# A nanobody against the helical face of an ArsR-type protein

The binder covered a largely helical surface of an HTH arsR-type domain-containing protein from an unclassified Spirochaetota bacterium. On this surface, alanines and leucines lay among longer polar and charged side chains. The binder was a nanobody (VHH) of 121 residues, numbered sequentially along the chain rather than by an antibody scheme. Nothing here was measured: all structures and outcomes were computed.

Target sequence, possibly one domain of the protein: MNREGGSLPNPSLEREIVLLHSRVCYGVADPKRVLMLYALEKGRLCVNELAAEVRLPQPAVSRHLRVLRERGLVRTERHGPTIYYSLGDHRLIEALNLLRAVLASRLAAERELAGPGRSGRPQRPKPRTRTRRRT

Starting nanobody: QVQLQESGGGLVQPGGSLRLSCAASGRISSYNDMSWFRQAPGKEREFVAVAISGSSTTFYADSVQGRFTVSRDDAKNTVYLQMNSLKPEDTAVYYCAILELTASGIGLHYWGQGTQVTVSS

This is the structural model for those sequences.
Amino acid sequence: MNREGGSLPNPSLEREIVLLHSRVCYGVADPKRVLMLYALEKGRLCVNELAAEVRLPQPAVSRHLRVLRERGLVRTERHGPTIYYSLGDHRLIEALNLLRAVLASRLAAERELAGPGRSGRPQRPKPRTRTRRRT
Amino acid sequence: QVQLQESGGGLVQPGGSLRLSCAASGRISSYNDMSWFRQAPGKEREFVAVAISGSSTTFYADSVQGRFTVSRDDAKNTVYLQMNSLKPEDTAVYYCAILELTASGIGLHYWGQGTQVTVSS
Repeated sequence: MNREGGSLPNPSLEREIVLLHSRVCYGVADPKRVLMLYALEKGRLCVNELAAEVRLPQPAVSRHLRVLRERGLVRTERHGPTIYYSLGDHRLIEALNLLRAVLASRLAAERELAGPGRSGRPQRPKPRTRTRRRT
Repeated sequence: QVQLQESGGGLVQPGGSLRLSCAASGRISSYNDMSWFRQAPGKEREFVAVAISGSSTTFYADSVQGRFTVSRDDAKNTVYLQMNSLKPEDTAVYYCAILELTASGIGLHYWGQGTQVTVSS
């Protein structure tokens, strides 16, 4: 049905947001799954290769791959006894890259990450009374 | 474990150019962001630019957009900042930083020692 007025609220947008949340947002709401998506950016991998790349046990990788596959964020390809995984849509990586850039600009406003730490050394969170860490 | 070394700072006239480099030594995950920050005397450190690993995606602070260009050479683990049309307000110590993405969700970050850039007539 064609819309009239053009500026009125669109109920189909609300439905789209619910789907976006449940399918795409949920899929990327875990750092392990995000790293798996990045590991697949360069090409397809089987479970063993992906587990080695992201340094997680194979059973954990398999569970996360099921979450991603059920949401269409990765796809599968059978080659004999082996199943290979690949990105469902590369635009997901592009979107994640933009979110990383947004994060970088916000870190300058958070003194903990913008302040000088020990040069060239990792900084790991420790129990603290300050709220320097991102809350 | 990772050490960052900035170079290329110095004294330059307004309107001039400088190119900063920051080389990382040690083992770095291929999933990282390389950034530049700066701190002028009496001011808080501020974000300048970021380059995302494995991507052409870059992002800049509004104050440097169109004048500065960040780039990286992943084979050398090096990030660059080309600074053109320099202004006195760009005078600062410039720091490079690396943020590694991890499966635990706790990022590891590393900072360089900084390099001085002075823009004055």

In the starting model, binder Tyr31 in CDR1 lay against target Leu35 and Tyr38 and hydrogen-bonded to Glu53. Target Arg100 formed a hydrogen bond with the backbone of binder Asn32 and a salt bridge with binder Asp33. CDR2 and the neighbouring framework covered the target helix from Asn97 to Ala108. A script chose the swaps, and each variant was built on the best design so far and compared with it. Every swap refers to a binder residue.

## CDR3 and the edge of CDR2

The predicted binding outlook for Phe59→Trp + Leu101→Glu + Gly105→Tyr was strongly negative. Phe59 in CDR2 had rested on target Ala101, while in CDR3 Leu101 had lain against target Arg100 and Gly105 had grazed target Pro31. The variant yielded no reliable pose. Added bulk or a charge in place of a nonpolar contact could have been responsible, but the swaps could not be separated.

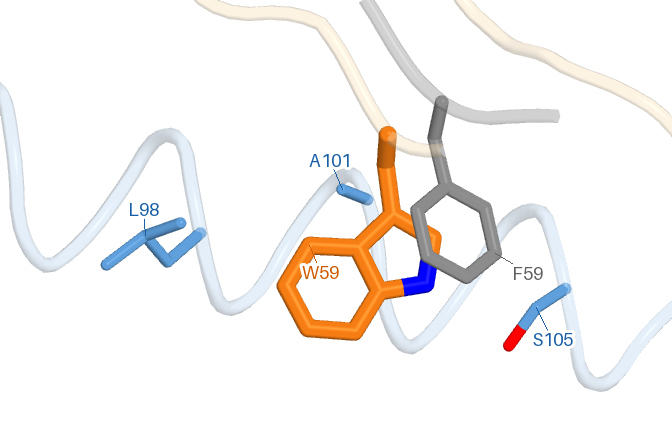
Phe59→Trp is shown near target Leu98, Ala101 and Ser105, with the old side chain in gray, the new one in orange and target residues in blue. The close-ups each come from a single predicted structure, whose polar contacts are dashed; the description keeps to bonds found in a majority of the models.

Against the best design so far, His109→Pro was predicted to give a better binder. This CDR3 histidine had only brushed target Leu113, whereas proline packed against target Leu107. The pose shifted, bringing binder Ala103, Ile106 and Trp111 onto target Leu56, Leu103 and Leu107, respectively. Proline's nonpolar ring suits a leucine neighbour, and its restricted backbone may also have steadied the loop. The swap was carried forward.

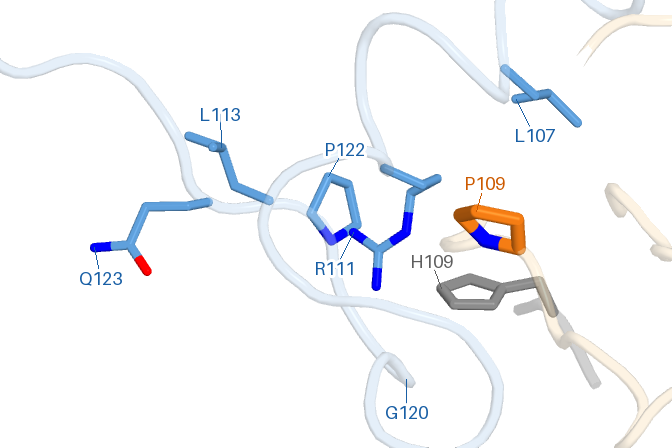
His109→Pro is shown with target Leu107, Arg111, Leu113 and Pro122.

## CDR2 beside target Asn97 and Arg100

The variant Ile52→Leu + Thr102→Leu was a computed improvement on the best design so far. In the preceding pose, Ile52 in CDR2 had lain against target Arg100 alone, while leucine reached Asn97 as well. Position 102 in CDR3 only skimmed target Pro31 and Leu35 with either side chain. Binder Val50 lost its contact with target Ala101, and binder Ser55 its hydrogen bond to target Asn97. Leucine's shape may have suited position 52, although neither swap was tested alone. Both were kept.

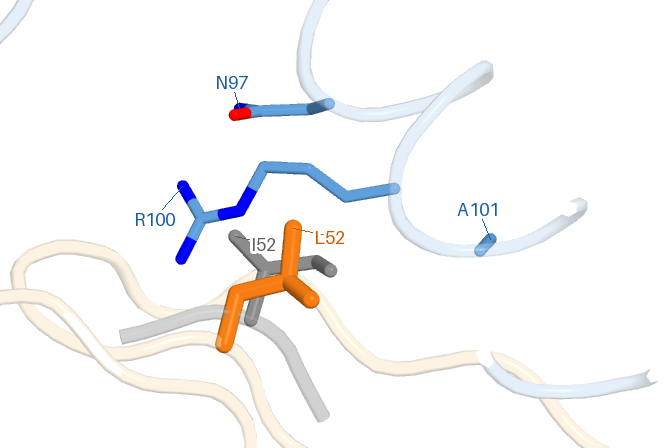
Ile52→Leu is shown beside target Asn97, Arg100 and Ala101.

For Leu52→Tyr, the modelled outlook was sharply unfavourable. Tyrosine kept leucine's contacts with target Asn97 and Arg100 and added a hydrogen bond to the Asn97 backbone. However, the backbone of binder Asn32 lost its bond to target Arg100, binder Phe47 left target Ser105, and binder Phe37 exchanged target Leu107 for Ala104. The larger ring apparently made its local bond at the expense of the surrounding fit.

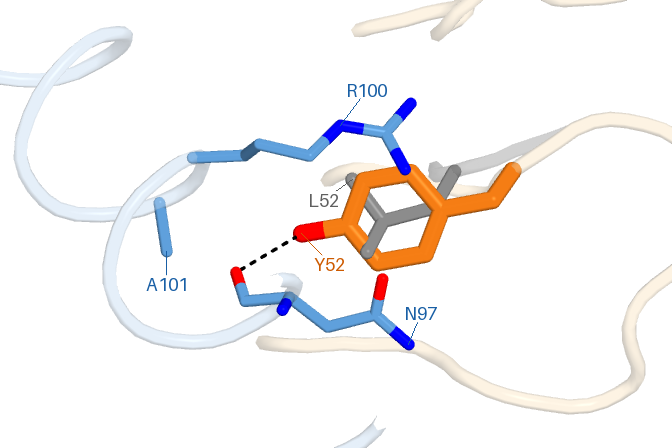
Leu52→Tyr is shown with target Asn97, Arg100 and Ala101.

## CDR1 and the middle of CDR3

Relative to the best design so far, Arg27→Leu + Tyr31→Arg + Ala103→Gly was predicted to leave a much poorer binder. In CDR1, Arg27 had sat near the like charge of target Arg55, and Tyr31 had covered target Leu35, Tyr38, Ala39 and Glu53, hydrogen-bonding to the last. Ala103 in CDR3 had made only faint contacts. No dependable pose emerged. Losing the tyrosine ring plausibly outweighed any relief of repulsion, though that swap was not isolated.

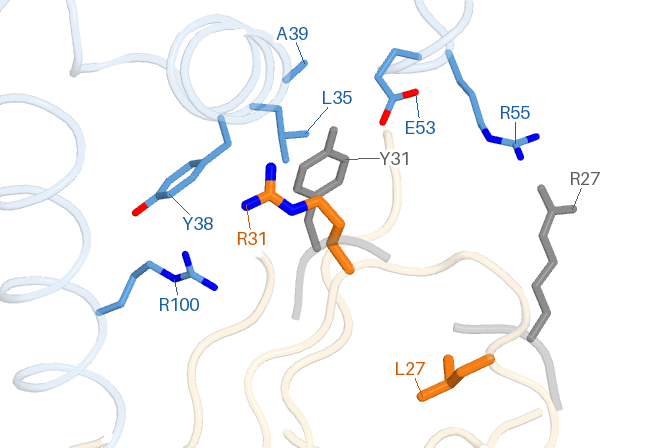
Tyr31→Arg and Arg27→Leu are laid onto the earlier design's pose, near target Leu35, Tyr38, Glu53 and Arg55.

Asp33→Gly + Gly105→Val was a large predicted regression. It removed the CDR1 carboxylate that had paired with target Arg100 and put a branched side chain where CDR3 had passed close to target Pro31. The complex could not be modelled with confidence, and the cause could have lain at either position.

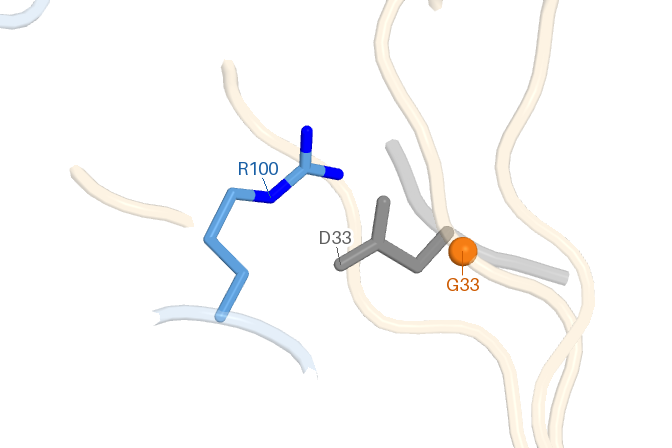
Asp33→Gly is shown next to target Arg100.

## Side chains facing the two target helices

The computed outlook for Leu52→Asp was strongly negative. Leucine had lain against target Asn97 and Arg100, and with aspartate no credible pose was found. Although an acid beside an arginine might look complementary, this position probably needed nonpolar surface against the arginine's carbon chain. A short carboxylate offers little of that and is costly to shield from water.

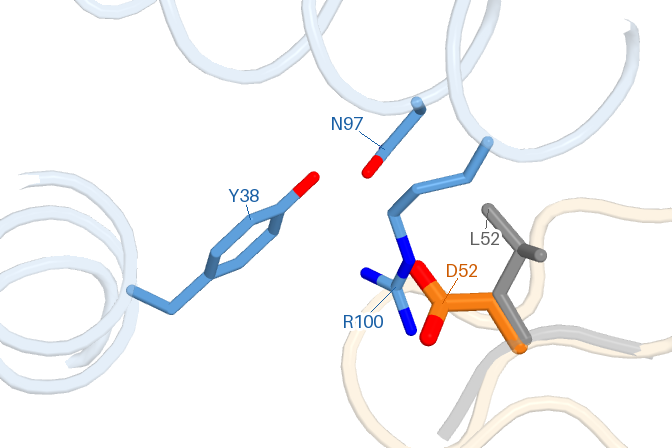
Leu52→Asp is laid onto the earlier design's pose, with target Tyr38, Asn97 and Arg100.

Compared with the best design so far, Ala103→Asp was expected to make a far weaker binder. Alanine had lightly touched target Pro31, Lys32, Leu35 and Leu56. Aspartate remained at the edge of this patch but lost Leu56 and formed no salt bridge with Lys32. The pose moved, and binder Val50 regained target Ala101. An unpaired charge beside mostly nonpolar residues may have been the problem, though these small contact changes did not explain so large a loss.

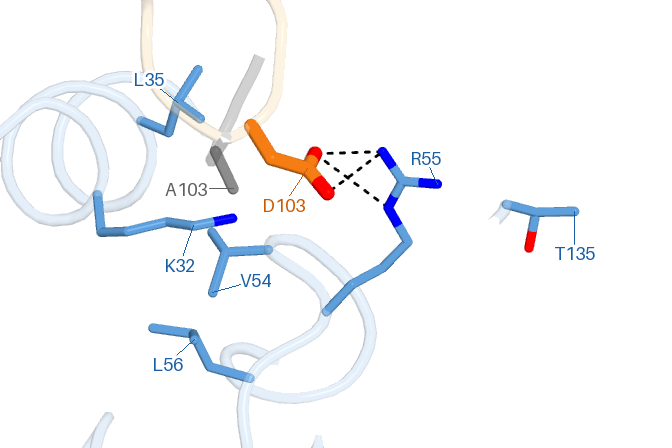
Ala103→Asp is shown near target Lys32, Leu35, Arg55 and Leu56.

## The Arg100 site and the end of CDR3

The variant Asp33→Thr + Ser53→Arg + Pro109→His was a steep regression in predicted binding. It removed the salt bridge to target Arg100, put a positive charge where Ser53 in CDR2 had grazed that arginine, and gave up the proline on target Leu107. No pose was well supported. Reversing the favourable proline swap probably contributed, but its share was unknown.

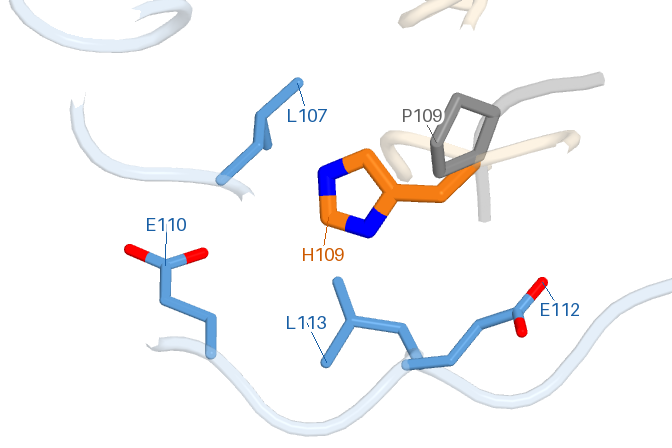
Pro109→His is shown with target Leu107, Glu110, Glu112 and Leu113.

For Asp33→Gln + Tyr110→Asn, the predicted outlook was very poor. Glutamine could not reproduce aspartate's charge pairing with target Arg100. Tyr110 in CDR3 had made no steady target contact, although a large aromatic residue can help support its own loop. The pose became uncertain, leaving the two effects unresolved.

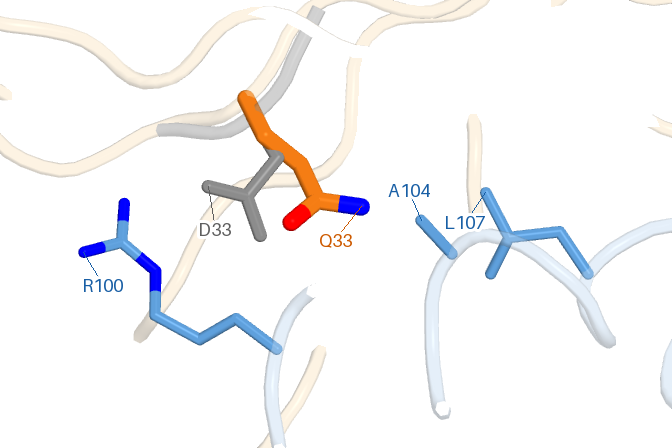
Asp33→Gln is laid onto the earlier design's pose, near target Arg100, Ala104 and Leu107.

Against the best design so far, Leu52→Ile + Gly107→Ile + Pro109→His was computed to leave a much poorer binder. Leu52 had contacted target Asn97 and Arg100, Pro109 had rested on target Leu107, and Gly107 in CDR3 had had no lasting partner. The variant did not settle into a trustworthy pose. It undid two retained swaps and may also have constrained the loop at position 107, so no single cause could be assigned.

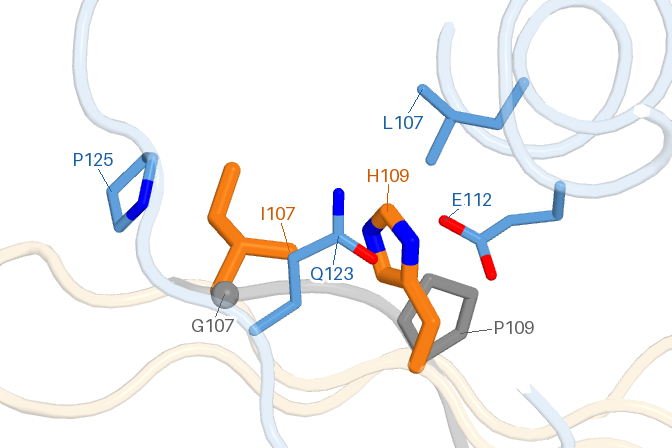
Pro109→His and Gly107→Ile are shown with target Leu107, Glu112, Gln123 and Pro125.

## The CDR2 and CDR3 loops

Leu52→Met brought essentially no predicted change from the best design so far. Methionine preserved the contacts with target Asn97 and Arg100 and also reached Ala101 in a shifted pose. Alongside the tyrosine and aspartate results, this suggested that the site accepted nonpolar side chains of about leucine's size. Leucine was retained.

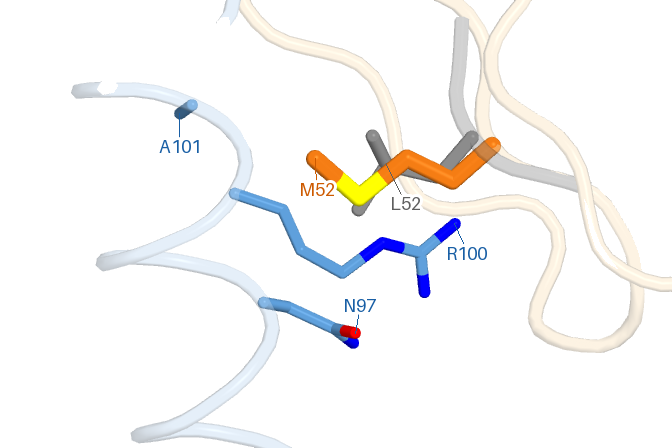
Leu52→Met is shown beside target Asn97, Arg100 and Ala101.

The modelled outlook for Gly105→Glu was strongly negative. Glycine had just touched target Pro31, whereas glutamate found no steady partner. As the pose shifted, binder Leu101 came off target Arg100. That binder Leu102 settled on target Leu35, and binder Arg27 moved away from target Arg55, did not compensate. The loop may have depended on glycine's small size or backbone freedom, consistent with the earlier variants carrying tyrosine or valine here.

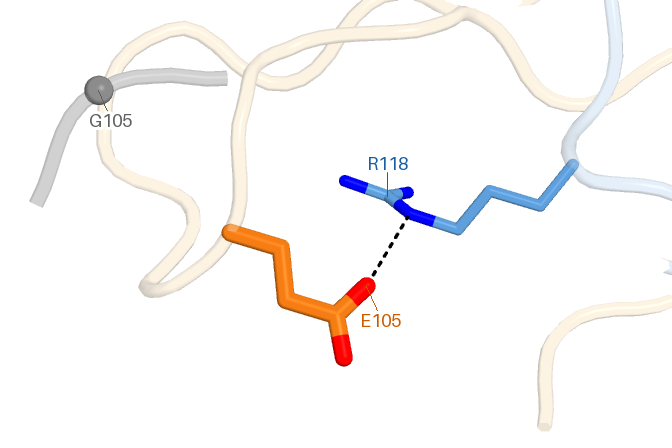
Gly105→Glu is shown with target Arg118, the old binder laid onto the new pose.

Set against the best design so far, Ser53→Gln + Ser55→Gly + Gly107→Ser was predicted to give a better binder. Ser53 had barely reached target Arg100, but the longer glutamine hydrogen-bonded to it. Gly55 gave up serine's faint contacts with target Glu41 and Asn97, and position 107 still had no steady partner. The new bond was a plausible source of the gain, though the pose also moved and the swaps came together. All were carried forward.

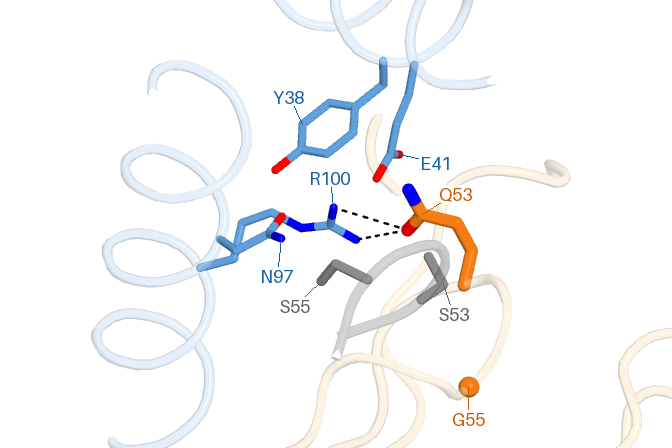
Ser53→Gln and Ser55→Gly are shown near target Tyr38, Glu41, Asn97 and Arg100.

## Residues around target Arg100

Gln53→Arg was a predicted regression from the best design so far. The hydrogen bond from position 53 to target Arg100 disappeared, as did the one from the backbone of binder Asn32, and the new arginine lay near the like charge of target Lys42. Glutamine's amide can accept a hydrogen bond from arginine, which another arginine side chain cannot. This basic neighbourhood appeared to favour the neutral acceptor.

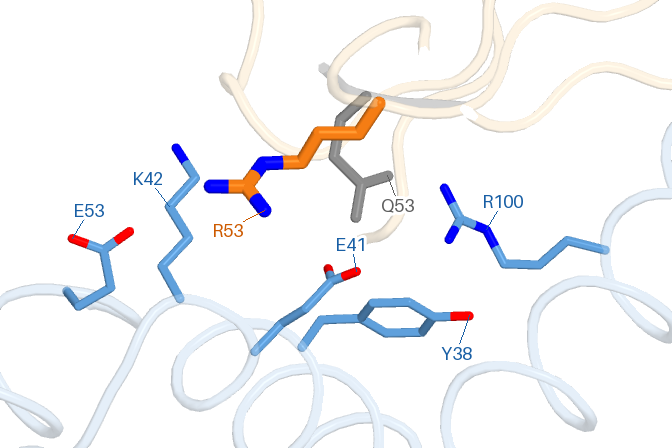
Gln53→Arg is shown with target Glu41, Lys42, Glu53 and Arg100.

The computed outlook for Asp33→Pro + Leu52→Ile + Leu102→Thr was sharply unfavourable. The variant removed the salt bridge to target Arg100 and reversed both leucine swaps, one against target Asn97 and Arg100 and the other at the fringe of Pro31 and Leu35. No convincing pose resulted. Proline may also have distorted CDR1 next to the bonded backbone of Asn32, but this was not tested separately.

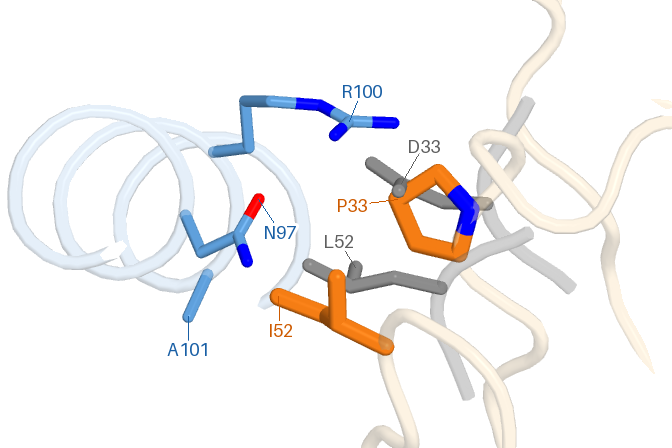
Leu52→Ile and Asp33→Pro are shown with target Asn97, Arg100 and Ala101.

Against the best design so far, Asp33→Thr + Thr57→Ala + Ile106→Phe was predicted to leave a better binder. Threonine gave up the salt bridge and only grazed target Arg100 and Ala104. Ala57 in CDR2 kept the contact with target Asn97, and position 106 in CDR3 had no steady partner before or after. In the shifted pose, binder Val50 gained target Ala101 and binder Leu101 gained target Val34. The benefit may have come from this nonpolar packing, though no one swap could be credited. The salt bridge was evidently dispensable in this setting, and the swaps were kept.

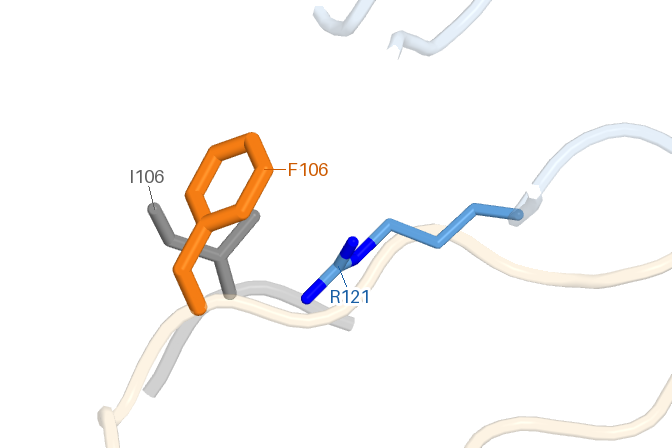
Ile106→Phe is shown with target Arg121.

## The complete interface

That last variant was the best design overall, with a confidently modelled interface and far better predicted binding than the start. It carried Asp33→Thr + Ile52→Leu + Ser53→Gln + Ser55→Gly + Thr57→Ala + Thr102→Leu + Ile106→Phe + Gly107→Ser + His109→Pro.

Final nanobody: QVQLQESGGGLVQPGGSLRLSCAASGRISSYNTMSWFRQAPGKEREFVAVALQGGSATFYADSVQGRFTVSRDDAKNTVYLQMNSLKPEDTAVYYCAILELLASGFSLPYWGQGTQVTVSS

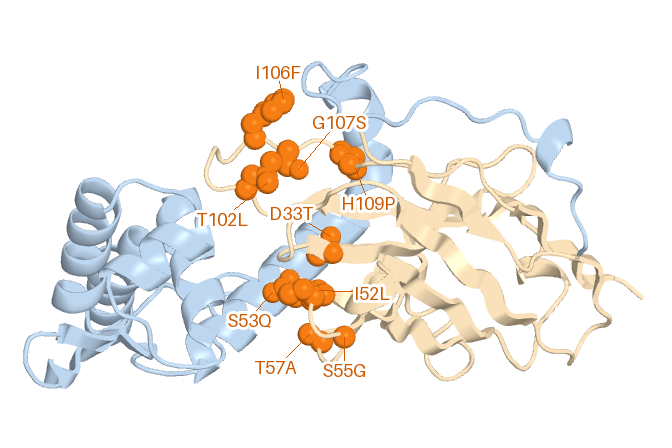
The final complex is shown with the target in pale blue, the binder in pale orange and the side chains that differ from the start as orange spheres.

## What the predictions favour on this target

The predictions favoured broad nonpolar coverage of the target helix from Asn97 to Arg111. Binder Phe37, Phe47, Val50, Phe59 and Leu99 lay along it, and Pro109, the only improving swap made alone, joined Trp111 on target Leu107. On the other helix, binder Tyr31 and Leu101 covered target Leu35 and Tyr38, with the tyrosine also bonding to Glu53. Binder Leu108 and Tyr110 met the target loop around Pro122.

At target Arg100, the models favoured a medium-sized nonpolar residue, leucine or methionine, at binder position 52, together with hydrogen bonds from Gln53 and the Asn32 backbone. An acid at position 33 was not required in the final design.

The predictions argued against tyrosine or aspartate at position 52, arginine at 53, aspartate at 103 and glutamate at 105, where glycine remained the safest choice. Although the target offered several basic residues, no variant that introduced an acid improved predicted binding.